A nanobody against a bifidobacterial L,D-transpeptidase domain

The surface this nanobody covers consists of the end of a helix, the loop running out of it, and neighbouring residues that include the N-terminus of the chain. It belongs to an L,D-TPase catalytic domain-containing protein from Bifidobacteriaceae. Every structure and binding effect here comes from a computer model's assessment of the interface, not from measurement.

Target sequence: MQVNVDLKKQRVYIYANNNLVYTMIVSSGMNNSTPKGDFRIGHRGYHFYNRTEGMGGDYWVGFIGAKYLFHSVPTRANFGDYIVEEAQKLGVPASHGCVRLSVPDANWFYTNIPDGTAVHIE

Starting nanobody: QVQLVESGGGSVQAGGSLRLSCAASGSISGFNWVGWYRQAPGKQRELVAAILSGGTTVYADFVKGRFTISRDNAKNTVYLQMNSLKPEDTAVYYCKANLVPPARPEDLYRYWGQGTQVTVSS

Here is the predicted structure of the unmutated complex.
């Protein structure tokens, strides 16, 4: 299985055995802040909250340690408390480097993408 | 309280076959995915193959059709059939699973088995 992030199109393409099986709309980092290159899925968690930014995310999955993540559109402090204004930005760069997904897509990614899966970001 | 137990490792000559088993001990209602990983001395642990709960299988590029992952849902056991083994396949093989929907969201942790040694001599 391979995860390809296309920063120009703001899409994630999921391949299983070289066949495209899923396409997701995303919001990556503003100002080219999402790292490009080749990475591996390593860590994941159900919810995080950043008190400094006042935002969190659900269904997070790290591709560079716990610093750069795939995760849901932003939440407030608690799981499931989504910020509508931030969710409405989905499809254009809006984060500080993480890759935001719709809630259903974040849940699917969290549930179905095994640890060690290759990630390519271009 | 869930444990993963790998078995089926051993020594074989190049071109030979081995079948690895990954059984969950304890009470489990399902799994999201199970992956086989390997680690050779001095190298990072890498994904070999994975099977998702829906039956989709994925393989690392180096497998090149030599290995087949499968499952027996009645026994909560996942198999890795390894054919046409090469000396480069020598490693400790681990299974890792995202088992059962958790009672709490934080309990979506993945568990490693203890590992089974595979040695392929030329």
């Amino acid at each position: 299985m391979q995860v390809n992030v296309d920063l120009k199109k703001q899409r994630v393409y999921i391949y299983a055995n070289n066949n495209l099986v899923y396409t997701m709309i995303v919001s990556s980092g503003m100002n080219n802040s999402t790292p490009k290159g080749d990475f591996r899925i390593g860590h994941r968690g159900y919810h995080f909250y950043n008190r400094t930014e006042g935002m969190g995310g659900d269904y997070w999955v790290g591709f560079i340690g716990a610093k750069y993540l795939f995760h849901s559109v932003p939440t407030r402090a608690n799981f499931g408390d989504y910020i509508v204004e931030e969710a409405q930005k989905l499809g254009v760069p809006a984060s500080h480097g993480c890759v935001r997904l719709s809630v259903p897509d974040a849940n699917w990614f969290y549930t179905n993408i095994p640890d060690g899966t290759a990630v390519h970001i271009e | 309280q869930v444990q993963l137990v790998e078995s089926g490792g051993g020594s074989v000559q190049a071109g030979g076959s081995l079948r690895l088993s990954c059984a969950a001990s304890g009470s489990i209602s399902g799994f999201n995915w199970v992956g086989w990983y390997r680690q050779a001395p001095g190298k990072q642990r890498e994904l070999v193959a994975a099977i998702l709960s829906g039956g989709t299988t994925v393989y690392a590029d180096f497998v090149k059709g030599r290995f087949t992952i499968s499952r027996d849902n009645a026994k909560n056991t996942v198999y890795l059939q390894m054919n046409s083994l090469k000396p480069e396949d020598t490693a400790v093989y681990y299974c890792k699973a995202n088992l059962v929907p958790p009672a709490r969201p934080e309990d979506l942790y993945r568990y490693w088995g203890q590992g089974t040694q595979v040695t392929v001599s030329s």

Numbering runs sequentially along each chain, without an antibody scheme. At the start, binder W33 in CDR1 lies across target N112, P114 and D115, while CDR2 reaches target M1 and N17. Binder Y37 hydrogen-bonds to the backbone of target D115, whose carboxylate pairs with binder K96 and R110.

Round 1 makes N32G+W33V+Y59N, and predicted binding is much stronger. The pose shifts as the bulky indole goes. V33 still rests on target N112 and P114, and now makes a main-chain hydrogen bond with target T111, which G32 only grazes. Binder N59 gains a backbone hydrogen bond to target N17, and binder S53 gains two bonds to target N112. Smaller side chains may let the backbone settle closer, though no single replacement can take the credit. This becomes the working design.

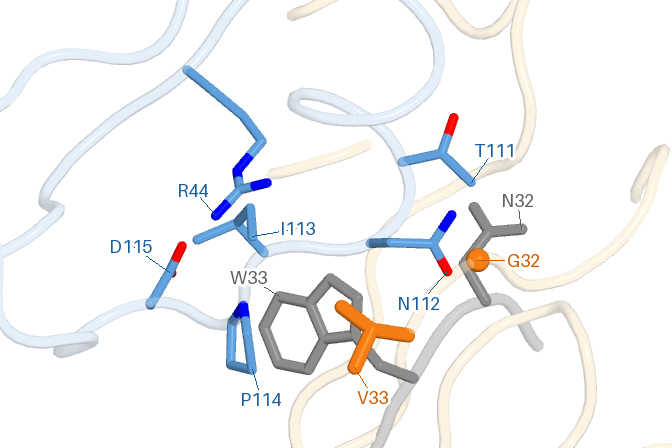
W33V and N32G beside target T111, N112 and P114, with old side chains gray, new ones orange and target residues blue. Each close-up shows one of several predicted models, with close polar atoms joined by dashes; the text follows the consensus of the predictions, so the two can differ.

Round 2, G54D+Y109F+R110P, lowers predicted affinity sharply. Binder G54 and Y109 only brush target N112 and R44, and R110 has no steady contact since the shift, yet the variant cannot be placed with confidence. Lost contacts hardly explain this; proline might distort the base of CDR3.

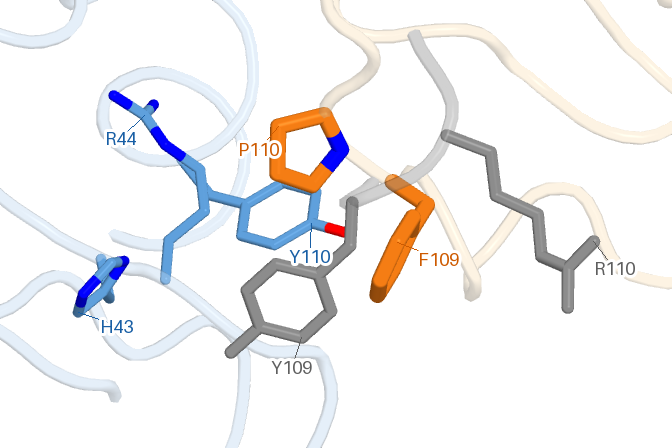
Y109F and R110P, overlaid on the earlier pose, near target H43, R44 and Y110.

With L52R+G54I+Y109I in round 3, predicted binding is far weaker. Of the three, only L52 is well packed, against target M1 and N112. A long, charged arginine may suit that spot poorly, but there is no reliable pose to inspect.

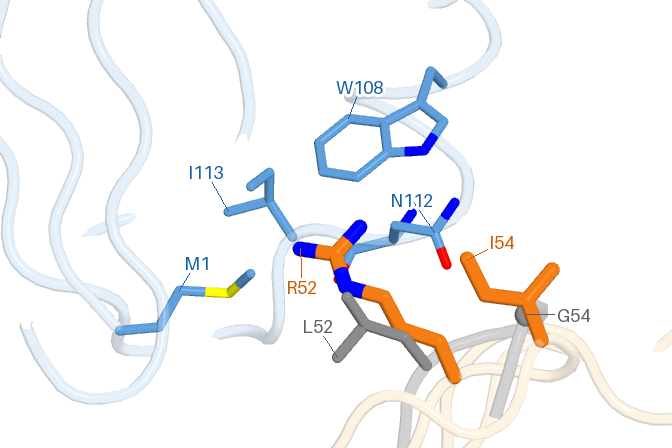
L52R and G54I on the earlier pose, with target M1, W108 and N112.

Round 4 brings L52F+P102K+A103S and a large fall in predicted affinity. An aromatic ring replaces the leucine against target M1 and N112, while the two CDR3 residues previously just skim target Y46. Crowding at binder position 52 is plausible, although the variant's placement is uncertain.

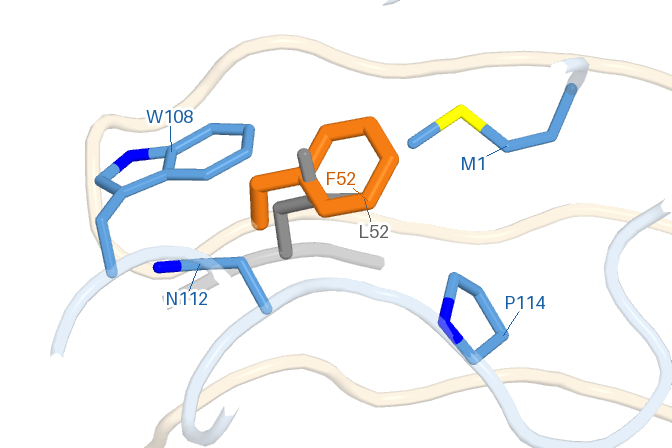
L52F with target M1, W108, N112 and P114.

In round 5, G32S+N98L+Y109D makes predicted binding much weaker. All three original residues touch lightly, around target R44, Y110 and T111. With no dependable new pose, these slight contacts leave the loss unexplained.

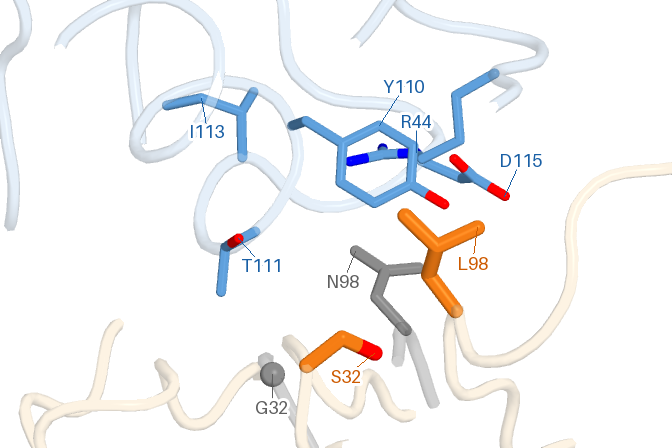
N98L and G32S near target R44, Y110 and T111.

Round 6 tries G32H+V58Q+P102M, and predicted affinity is far lower. Binder V58 sits against target A16 and N17, where a longer, polar glutamine may fit less well. Losing a glycine and a proline could also reshape the loops. No trustworthy complex emerges to distinguish these possibilities.

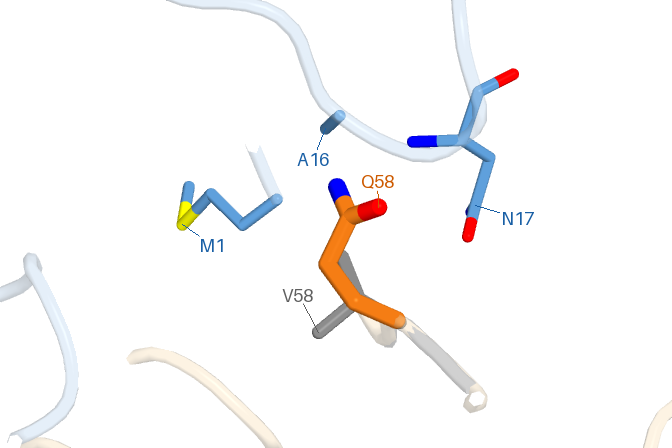
V58Q superimposed on the earlier pose, beside target M1, A16 and N17.

V33I+L99I+L108I, in round 7, greatly weakens predicted binding. The replacements are conservative, but the model no longer settles on a pose. L99 and L108 contribute little contact, whereas V33 bonds to the backbone of target T111, so a changed shape there is one possible cause.

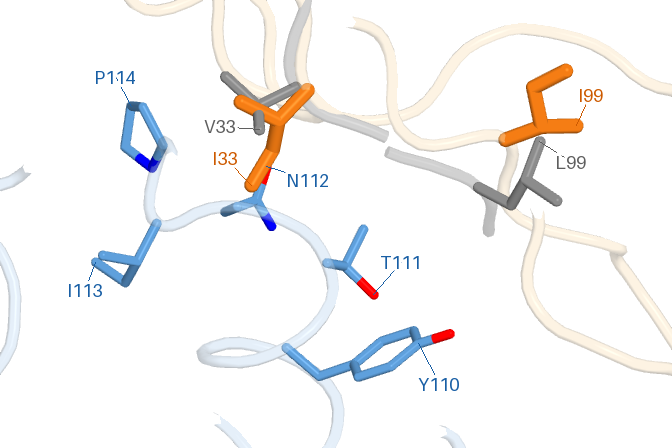
V33I and L99I on the earlier pose, along target Y110 to P114.

Round 8 makes G54D+L108E+Y109F, and predicted affinity is higher. Neither D54 nor F109 holds a steady contact, and E108 adds only a light touch on target Y46 to the leucine's on Y110. Elsewhere, binder P101 gains packing on target T111, while binder V58 loses its packing on target N17. The benefit may be indirect, through the seating of CDR3. All three replacements join the working design. Since two also appear in round 2, R110P is the likelier cause of that loss.

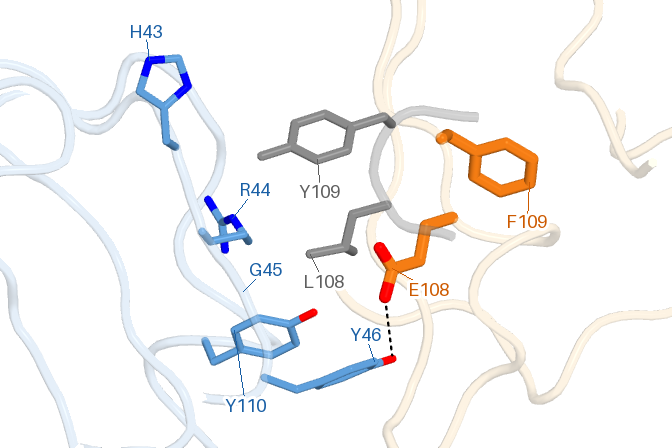
L108E and Y109F near target R44, Y46 and Y110.

For N59Y+A103R+E106N in round 9, predicted binding is much weaker. Binder N59 has a backbone hydrogen bond to target N17, while A103 and E106 contribute little. Restoring tyrosine might disturb that bond, but the starting design accommodates tyrosine, and this variant has no convincing pose.

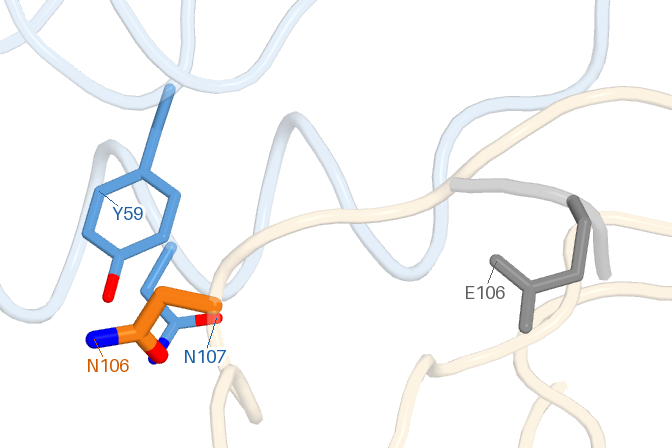
E106N laid over the earlier pose, with target Y59 and N107.

Round 10, L52I+S53N+V58T, gives far lower predicted affinity. I52 keeps target N112 but loses M1, and N53 retains the backbone hydrogen bond to target N112 while losing serine's second bond. Binder P101 also comes away from target Y59, Y110 and T111. New packing, including T58 on target A16 and N17, apparently does not compensate. Precise geometry seems to matter here even among similar side chains.

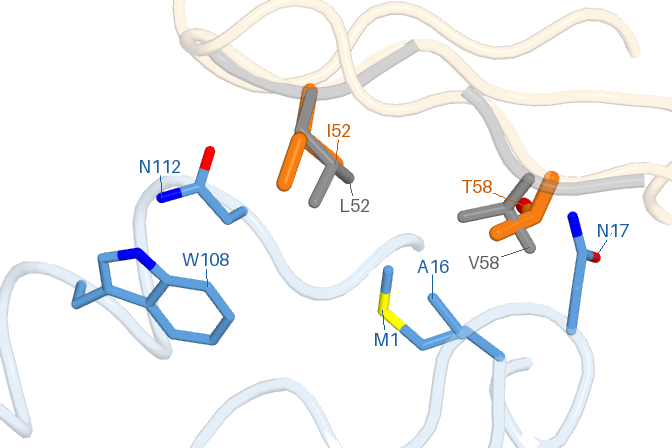
V58T and L52I beside target M1, A16, N17 and N112.

In round 11, V33L+T57S+N59H weakens predicted binding severely. Each original residue makes a backbone hydrogen bond, V33 with target T111 and the other two with target N17. Such bonds can depend on how side chains position the main chain, which may be why the variant cannot be docked confidently.

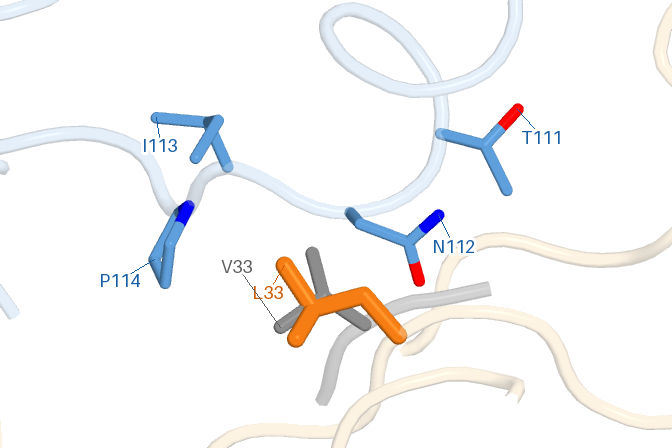
V33L with target T111, N112, I113 and P114.

Round 12 introduces G32N+A50I+K96E, and predicted affinity drops a long way. The nanobody adopts a different pose, with N32 on target G65, I50 on target I64 and Y68, and E96 salt-bridged to target K67. In the working design, K96 pairs with target D115. Reversing its charge would bring two carboxylates together, plausibly driving the move, although enlarging A50 near target P114 could contribute.

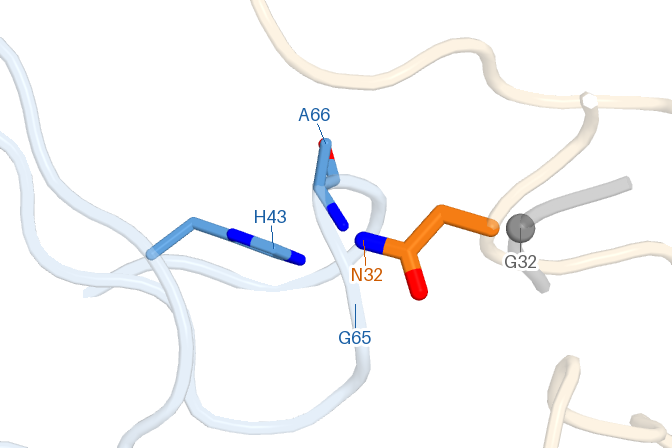
G32N near target H43, G65 and A66, with the old binder laid onto the new pose.

With V33T+L52V+P102I in round 13, predicted binding is far weaker. Binder V33 and L52 both pack against target N112; threonine makes the first more polar and valine shortens the second. That could loosen the nonpolar packing, though the new pose is too uncertain to tell.

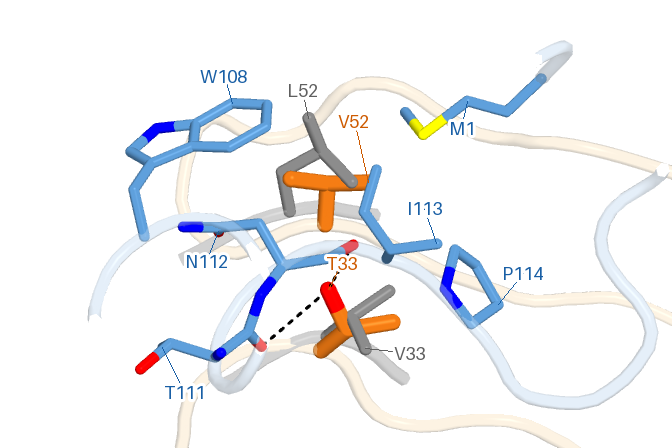
V33T and L52V around target M1, N112 and P114.

Round 14 tests V33W+N98A+A103R, and predicted affinity is lower. The tryptophan keeps the bond to target T111, spreads over R44 and T111 through D115, and bonds to the backbone of Y110 and I113. However, alanine gives up N98's packing on target R44 and its bond to the Y110 backbone. As the pose shifts, binder L47 leaves target P114, L52 leaves target N112, and N59 loses its bond to target N17. Richer contacts at one position need not improve the whole interface.

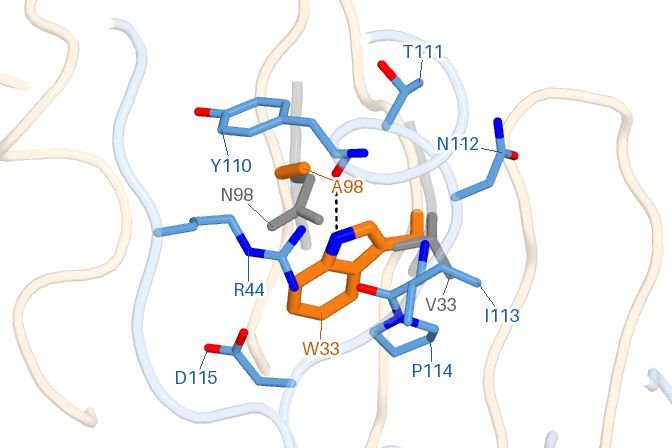
V33W and N98A against target R44 and Y110 to D115.

A50G+S53Y+T57W, in round 15, leaves predicted binding much weaker. The small residues S53 and T57 hydrogen-bond to target N112 and N17 respectively. Large rings probably obstruct that close approach, but no reliable placement confirms it.

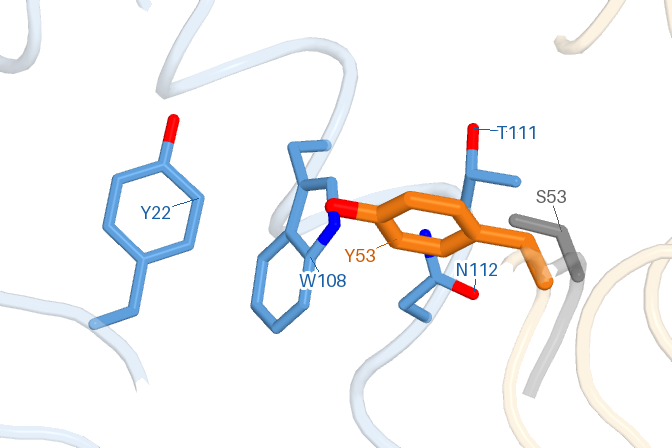
S53Y on the earlier pose, near target Y22, W108, T111 and N112.

Round 16 makes L52F+P101G+E108L, and predicted affinity falls steeply. Binder P101 nestles against target Y46, Y59, Y110 and T111, and glycine removes both its ring and its stiffness. L52F again alters the packing on target M1 and N112, while E108L reverses a round 8 replacement. The pose is unresolved, and any of the three could contribute.

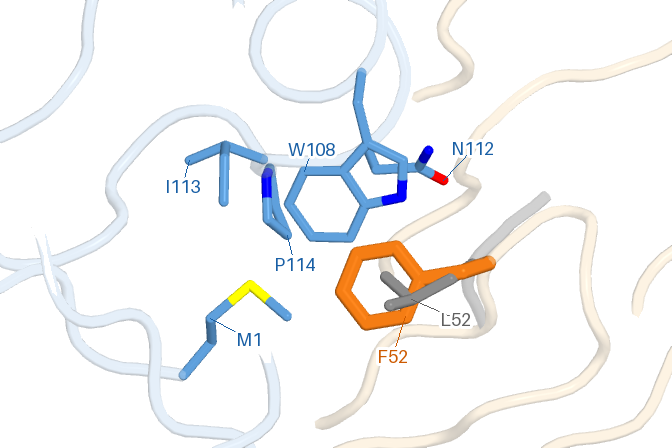
L52F overlaid on the earlier pose, beside target M1, W108 and N112.

The best design is the one from round 8, carrying N32G+W33V+G54D+Y59N+L108E+Y109F. Its predicted binding is much stronger than that of the starting nanobody, and its interface is modelled with confidence.

Final sequence: QVQLVESGGGSVQAGGSLRLSCAASGSISGFGVVGWYRQAPGKQRELVAAILSDGTTVNADFVKGRFTISRDNAKNTVYLQMNSLKPEDTAVYYCKANLVPPARPEDEFRYWGQGTQVTVSS

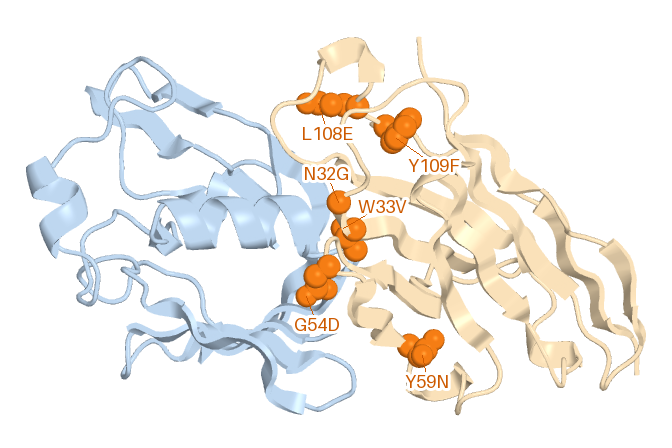
The whole final complex, target pale blue and binder pale orange, with side chains that differ from the start as orange spheres.

The predictions favor a binder that lies close along target Y110 to D115. They prefer a compact valine at binder position 33, bonding through its backbone to target T111, with L52 on target M1 and N112 and a small hydroxyl, S53, bonding to N112. In the framework, nonpolar L47 covers target P114, while Y37 and a positive K96 hold target D115. On one flank, binder T57 and N59 make backbone bonds to target N17, and V58 meets target M1. On the other, polar N98 bonds to the backbone of target Y110, and the ring of P101 sits among the target's tyrosines.

Because replacements always come in groups, these individual preferences are inferences. With that caution, the predictions argue against bulky rings at binder positions 53 and 57, an acid at 96, glycine at 101 and proline at 110. They also favor leaving V33 and L52 alone, since every variant that replaces either, even conservatively, has weaker predicted binding.